User: This site on the Vibrio sulfur carrier protein ThiS mixes greasy side chains with polar groups along its strands and loops. How can a nanobody cover the former while satisfying the latter?

Target: MSEIHIIINEQSQRVNAGASLKNIIQQFSLPEVGCVFAINNTVVPRSDWPTTCLNEGDAISLFQAIAGG

Starting nanobody: QVQLVESGGGLVQAGGSLRLSCAASGFTLPPSDMAWFRRAPGKEREFVAAISWSSGTTFYTDSVKGRFTISRDHAKNTVSLQMNSLRPEDTAVYYCAAFVRLSPNSPFDTLSYWGQGTRVTVSA

Computed backbone of the complex, before any changes:
């Protein structure tokens, strides 16, 4: 069973090969409500999170729409 | 303290152009990303565009790709949104946002800062 390296907020993270964006969000406890996720330069709508799989070297960017403080 | 001040909004006919600007001040560390969001009447705030402050990598929601261009100016601490081929559905209050990472050891901890918004109205 292999792992791949992806980048989240400019830091490398190891995840299982075949992981979906939904899996990554859950694994790292990333916020979901009011959030926009992009893989590389492509925004991934929420409905696509469970079916969008990551590849070696993919970069995830997160933008929160709800003001934090 | 951090302040974001948007400008450039107004009334424009469909097919027209506007350029929004956001002046940032009060940051002790540079933001990781700056973005534009918008809120149409009766709707939730939605993402429009973002730019990485360091790399210049840009992100756009599908409905604005090819029409809007986000840019940054490090010297002026500004982010701009060039909006071309405007449509009535682009009518909204546009908000500038900045995202600051709190720690490199906690890459998922970020703060968001928001401006007061600038109104854009696109008439048919």
């Amino acid at each position: 069973m292999s792992e791949i390296h992806i980048i989240i907020n400019e830091q490398s993270q190891r995840v299982n090969a075949g992981a979906s964006l939904k899996n990554i969000i859950q694994q790292f406890s990333l916020p979901e409500v009011g959030c926009v996720f992009a893989i590389n330069n492509t925004v991934v709508p929420r409905s696509d999170w469970p079916t969008t799989c990551l590849n070696e070297g993919d970069a995830i960017s997160l933008f929160q729409a709800i003001a934090g403080g | 303290q951090v302040q974001l001040v948007e400008s450039g909004g107004g009334l424009v006919q469909a097919g027209g152009s506007l350029r929004l600007s956001c002046a940032a001040s009060g940051f002790t560390l540079p933001p990781s990303d700056m973005a534009w969001f918008r809120r149409a009447p009766g709707k939730e705030r939605e993402f429009v565009a973002a730019i990485s402050w360091s790399s210049g990598t840009t992100f756009y929601t599908d409905s604005v790709k090819g029409r809007f261009t986000i840019s940054r100016d490090h010297a002026k601490n500004t982010v701009s949104l060039q909006m071309n081929s405007l449509r009535p559905e682009d009518t909204a209050v546009y908000y500038c946002a900045a995202f600051v990472r709190l720690s490199p050891n906690s890459p998922f901890d970020t703060l968001s800062y928001w401006g007061q918004g600038t109104r854009v109205t696109v008439s048919a």

Advisor: Buried polar groups generally need partners to replace water. All structures and binding outcomes here are computed predictions, not measurements. Replacements are in the binder, and numbering is sequential along each chain, not by antibody convention.

User: What happens with p.Ser52His, p.Phe99Gln and p.Ser112Val?

Advisor: The starting design has no reliable pose to show earlier contacts. Together these replacements are predicted to be helpful, and they become the working design. In CDR2, His52 meets target Glu10. In CDR3, Gln99 and Val112 lie against target Phe63, and Gln99 hydrogen-bonds to target Gln64's backbone, plausibly anchoring the loop.

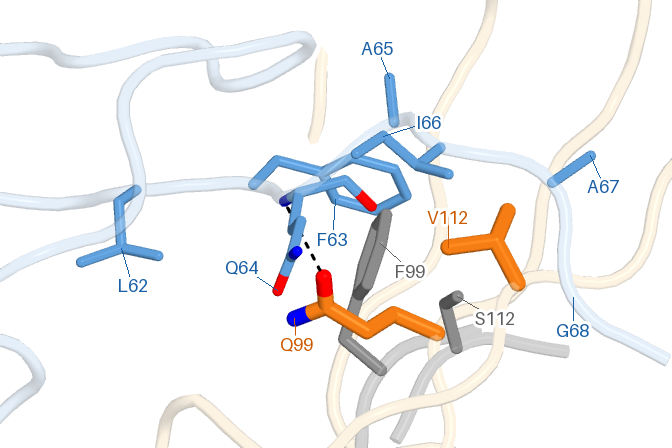
Replacements p.Ser112Val and p.Phe99Gln near target Phe63 and Gln64, with old side chains gray, new ones orange and target residues blue. These views use one predicted model apiece and draw its polar contacts as dashes; a bond that most other predictions lack is treated as absent in the text.

User: What about reverting two, with p.Gln99Phe and p.Val112Ser?

Advisor: Both current residues touch target Phe63. The modelled interaction gets weaker, and no dependable pose remains, so binder His52 alone seems insufficient.

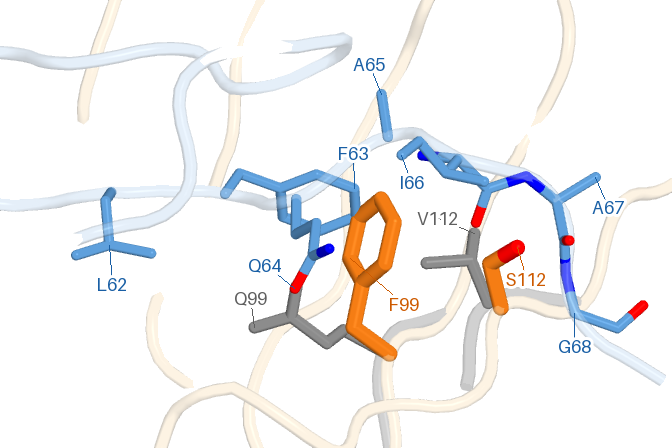
Replacements p.Val112Ser and p.Gln99Phe overlaid on the earlier pose, near target Phe63.

User: And p.Thr58Ser with p.Phe59Met, in CDR2?

Advisor: Thr58's backbone hydrogen-bonds to target Asn41, while Phe59 covers target Ala38, Asn41, Ser61 and Phe63. This is a predicted loss, with uncertain placement. Flexible methionine may substitute poorly for a flat ring.

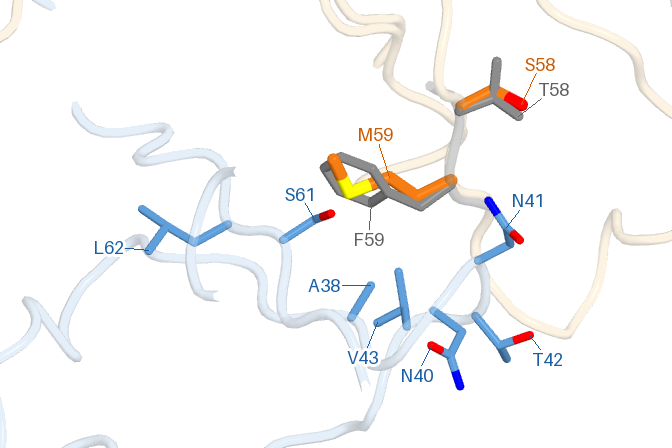
Replacements p.Phe59Met and p.Thr58Ser overlaid on the earlier pose, near target Ala38 and Asn41.

User: What does p.Leu29Ile do?

Advisor: Leu29, in CDR1, has no lasting target contact. The replacement is predicted to be harmless but no improvement, and is not kept. Isoleucine makes none either, which probably explains why.

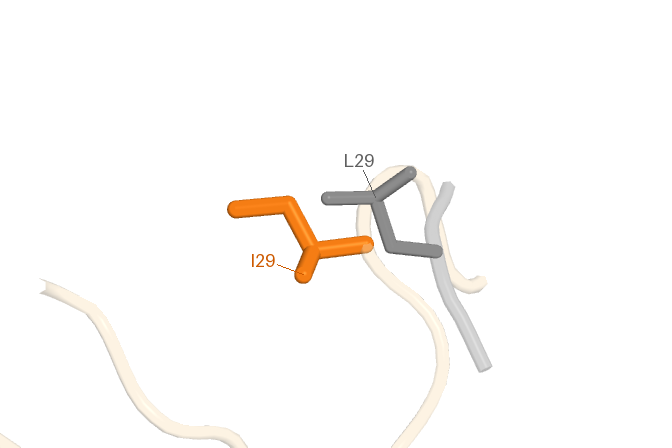
Replacement p.Leu29Ile, with no target residue nearby.

User: How about p.Gln99Ile with p.Val112Ser?

Advisor: Both originals contact target Phe63. The pair is expected to reduce affinity, and the pose becomes doubtful. Isoleucine cannot reproduce glutamine's side-chain hydrogen bond, though serine may also contribute.

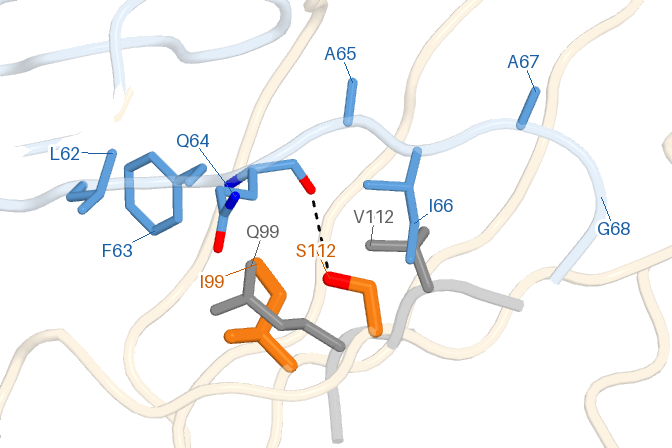
Replacements p.Val112Ser and p.Gln99Ile near target Phe63 and Gln64.

User: And a trial of p.Phe59Met with p.Phe108Pro?

Advisor: Phe59 covers the patch around target Ala38; Phe108, in CDR3, touches target Leu30, Pro31 and Leu62. The predicted loss is large, leaving no trustworthy pose. Removing both rings probably strips two hydrophobic patches.

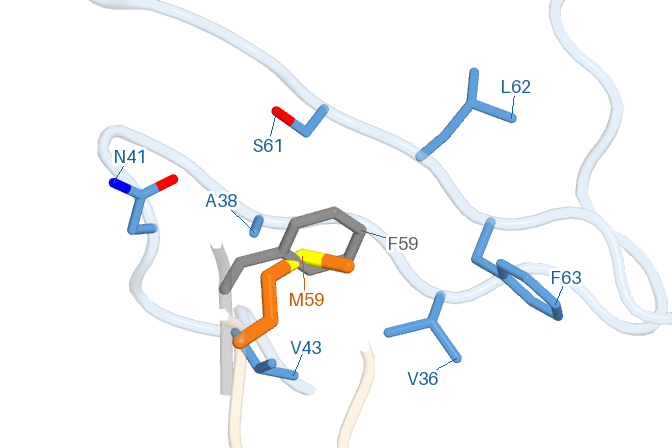
Replacement p.Phe59Met near target Ala38, Asn41 and Phe63.

User: What of p.Ala50Leu with p.Val112Asn?

Advisor: Ala50, in CDR2, grazes target Phe63, which Val112 rests against. The modelled interaction gets much weaker, and placement is unresolved. Leucine may crowd that ring, while asparagine brings polarity beside it.

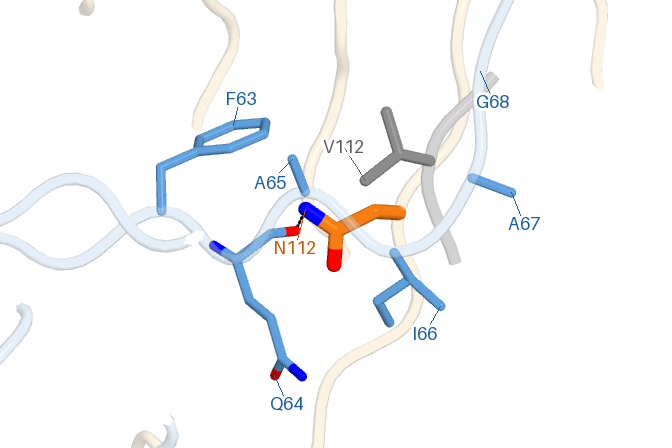
Replacement p.Val112Asn near target Phe63 and Ala65.

User: And p.Ala50Arg with p.Gln99Met?

Advisor: Both originals adjoin target Phe63, and Gln99 bonds to target backbone. This is predicted to be very harmful. No clear pose emerges, but burying a bulky charge and losing that bond are plausible costs.

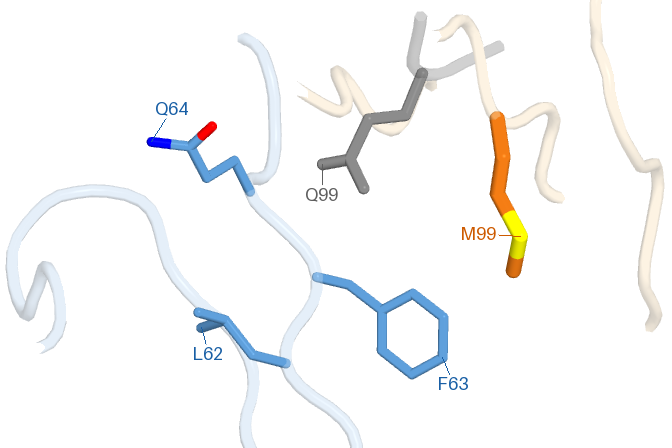
Replacement p.Gln99Met near target Leu62, Phe63 and Gln64.

User: What follows from p.Ala35Ile, p.Gln99Leu and p.Val112Pro?

Advisor: Ala35, in CDR1, touches target Phe63, as do the other two. Predicted affinity falls, and the pose is unsettled. Crowding, a missing hydrogen bond or proline's rigidity could each be responsible.

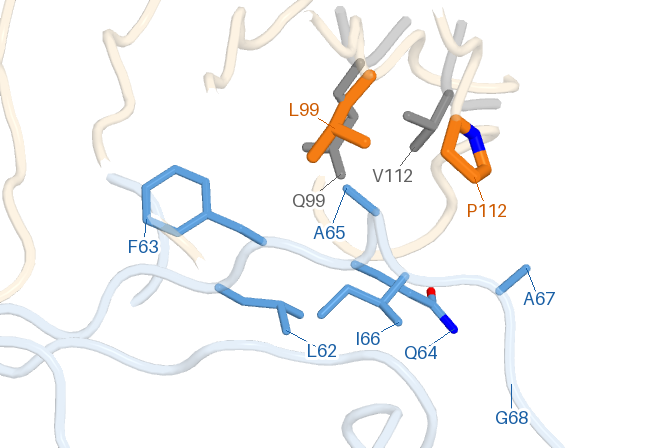
Replacements p.Val112Pro and p.Gln99Leu near target Phe63 and Gln64.

User: And p.Asp33Ala alone?

Advisor: Asp33, in CDR1, sits against target Phe63. The replacement is expected to enhance affinity and joins the working design. Alanine keeps that contact; binder Phe108 gains a backbone hydrogen bond to target Gln64, while binder Val112 leaves target Phe63. Removing charge beside a nonpolar ring probably helps.

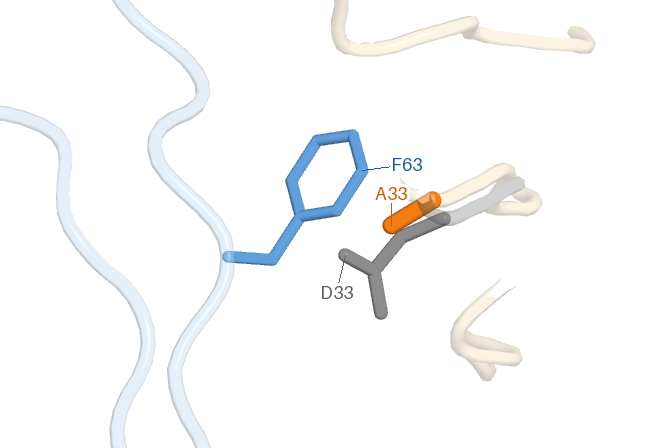
Replacement p.Asp33Ala beside target Phe63.

User: What about p.Phe59Tyr?

Advisor: Phe59 now touches target Ala38, Asn41, Ser61, Leu62 and Phe63. The result is a large predicted loss, without a credible pose. Tyrosine adds only a hydroxyl, suggesting there is no room or partner for one.

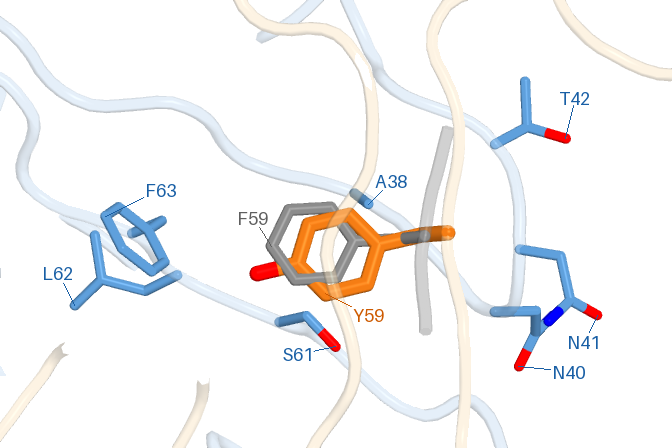
Replacement p.Phe59Tyr near target Ala38, Asn41 and Ser61.

User: How do p.Ala35Leu, p.Gln99Tyr and p.Phe108Thr fare?

Advisor: Ala35 and Gln99 contact target Phe63; Phe108 meets target Leu30, Pro31 and Gln64. The modelled interaction gets far weaker, with no reliable pose. Two larger residues may overfill one spot while threonine underfills another.

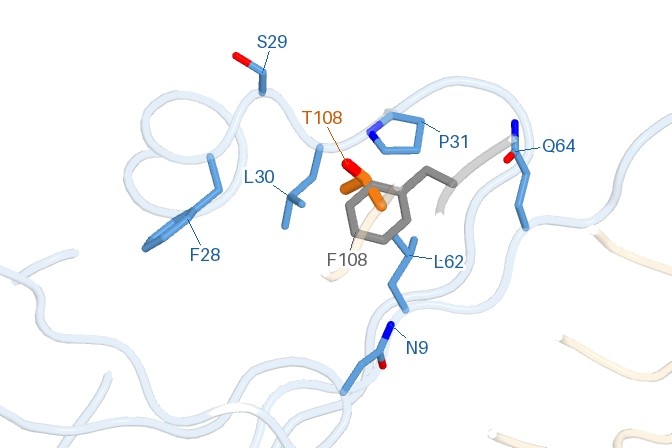
Replacement p.Phe108Thr near target Leu30, Pro31 and Gln64.

User: And p.Ser55Tyr with p.Val112Ala?

Advisor: Ser55, in CDR2, hydrogen-bonds to target Glu10, and Val112 now touches target Ala65. The pair is predicted to be harmful. Tyrosine rests against target Glu10, and alanine only brushes target Ile66. Binder Asp62 loses contact with target Thr42, and binder Phe108 its bond to target Gln64. Lost bonds and thinner packing may both matter.

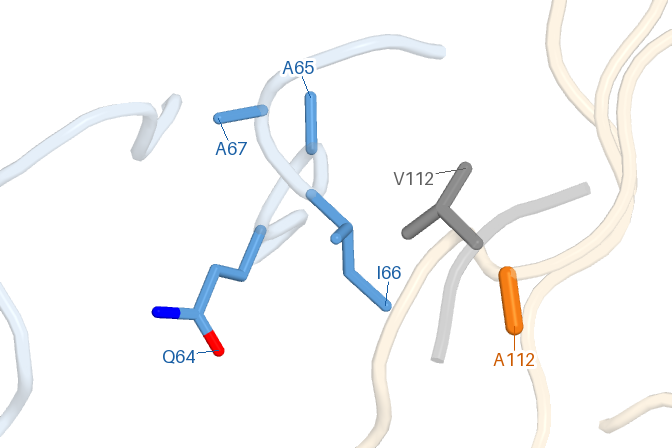
Replacement p.Val112Ala near target Ala65 and Ile66.

User: What about p.Pro107Ala with p.Thr110Val, in CDR3?

Advisor: Pro107 skims target Gln64, and Thr110 hydrogen-bonds to it. This trial brings a predicted gain, and both replacements are kept. Ala107 remains marginal, while Val110 lies against target Gln64 and bonds backbone to backbone with target Gly68. Binder His52 also reaches target Ser61. The loop may sit better along the target's tail.

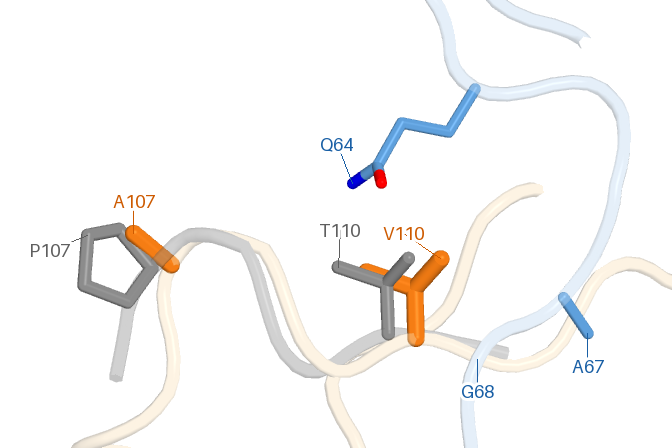
Replacements p.Thr110Val and p.Pro107Ala near target Gln64 and Gly68.

User: And p.Gln99Leu with p.Val112Trp?

Advisor: Gln99 holds target Phe63 and Gln64; Val112 touches target Ala65 and Ala67. These are expected to reduce affinity sharply, and placement becomes uncertain. Leucine lacks the bonding amide, and tryptophan may be too large.

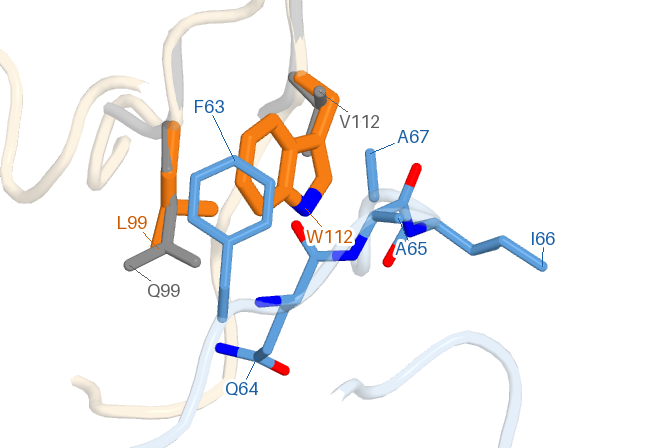
Replacements p.Val112Trp and p.Gln99Leu overlaid on the earlier pose, near target Phe63 and Ala65.

User: What comes of p.Thr58Gln with p.Val110Thr?

Advisor: Thr58's backbone bonds to target Asn41; Val110 engages target Gln64 and Gly68. The modelled interaction gets much weaker. Gln58 keeps its bond and Thr110 bonds to target Gln64, but the target Gly68 link disappears, as does binder His52's bond to target Leu62's backbone. Valine may suit position 110 better, though neither replacement is isolated.

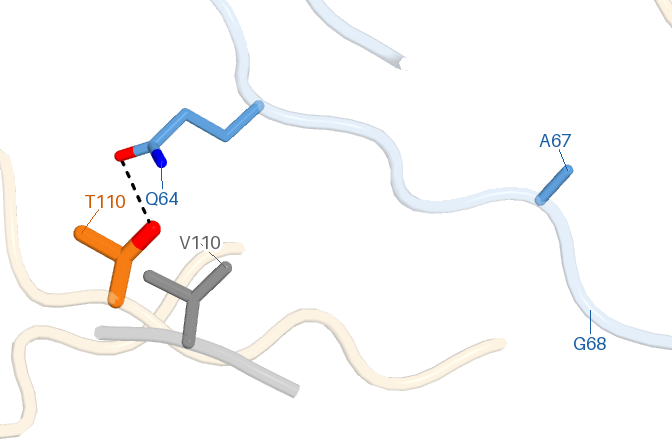
Replacement p.Val110Thr near target Gln64 and Gly68.

User: And p.Ala33Leu with p.Leu111Val?

Advisor: Ala33 contacts target Phe63, while Leu111, in CDR3, grazes target Gly68. The pair is predicted to be helpful and enters the working design. Leu33 keeps its contact, Val111 has no stable one, and the pose shifts. Binder His52 now touches target Asn9 and bonds to target Ser61 instead of Glu10 and Leu62. Binder Gln99 gains target Leu62's backbone, while binder Thr58 loses its bond to target Asn41. Fuller packing or the repositioning could explain the gain.

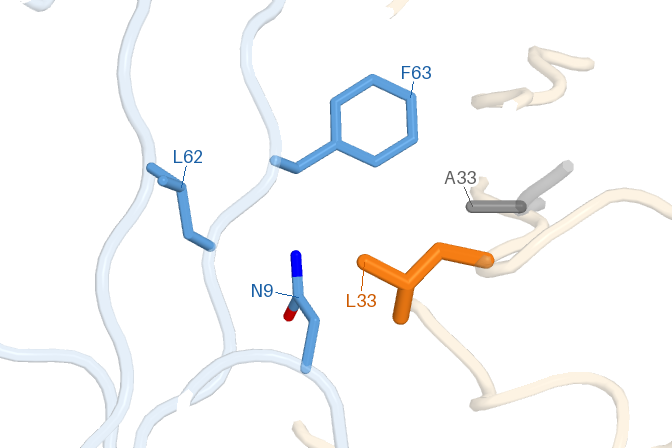
Replacement p.Ala33Leu near target Asn9, Leu62 and Phe63.

User: What about p.Leu33Gln with p.Ser55Met?

Advisor: Leu33 touches target Phe63, and Ser55 bonds to target Glu10. Predicted affinity is about unchanged, so neither is kept. Gln33 retains the contact and bonds to target Asn9 and Leu62's backbone; Met55 leans on target Glu10. Binder Thr58 and Tyr60 gain backbone bonds around target Asn41, while binder His52 loses packing against target Ser61. The contacts do not explain why the added bonds bring no gain.

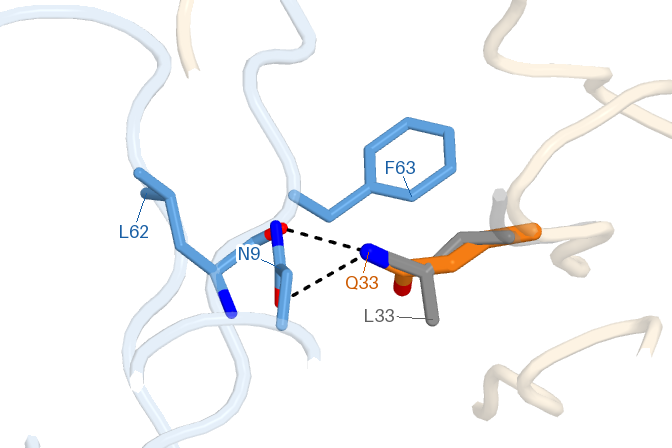
Replacement p.Leu33Gln near target Asn9, Leu62 and Phe63.

User: Which design is best overall?

Advisor: The working design, predicted to bind far better than the start, carries p.Asp33Leu, p.Ser52His, p.Phe99Gln, p.Pro107Ala, p.Thr110Val, p.Leu111Val and p.Ser112Val.

Final nanobody: QVQLVESGGGLVQAGGSLRLSCAASGFTLPPSLMAWFRRAPGKEREFVAAIHWSSGTTFYTDSVKGRFTISRDHAKNTVSLQMNSLRPEDTAVYYCAAQVRLSPNSAFDVVVYWGQGTRVTVSA

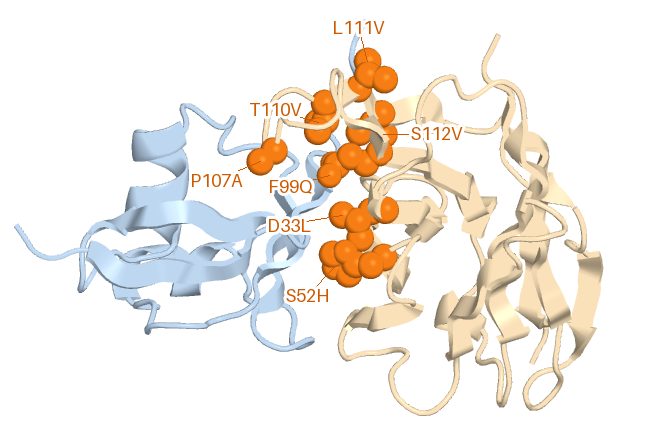
The final complex, with target pale blue, binder pale orange and changed side chains as orange spheres.

User: What does this target want from a binder?

Advisor: The predictions favor surrounding target Phe63 with an uncharged residue at binder position 33, small alanines at 35 and 50, valine at 112, and Gln99, whose amide can bond to target backbone. They also favor binder Phe59 over target Ala38, binder Phe108 against target Leu30 and Leu62, and binder Val110 beside target Gln64. Binder His52 and Ser55 supply polar partners for target Ser61 and Glu10.

They disfavor aspartate at 33, tyrosine at 59, bulk at 35, 50 or 112, and giving up Gln99's amide or Phe108's ring. Only the first two warnings rest on single replacements; the others are inferred from combinations.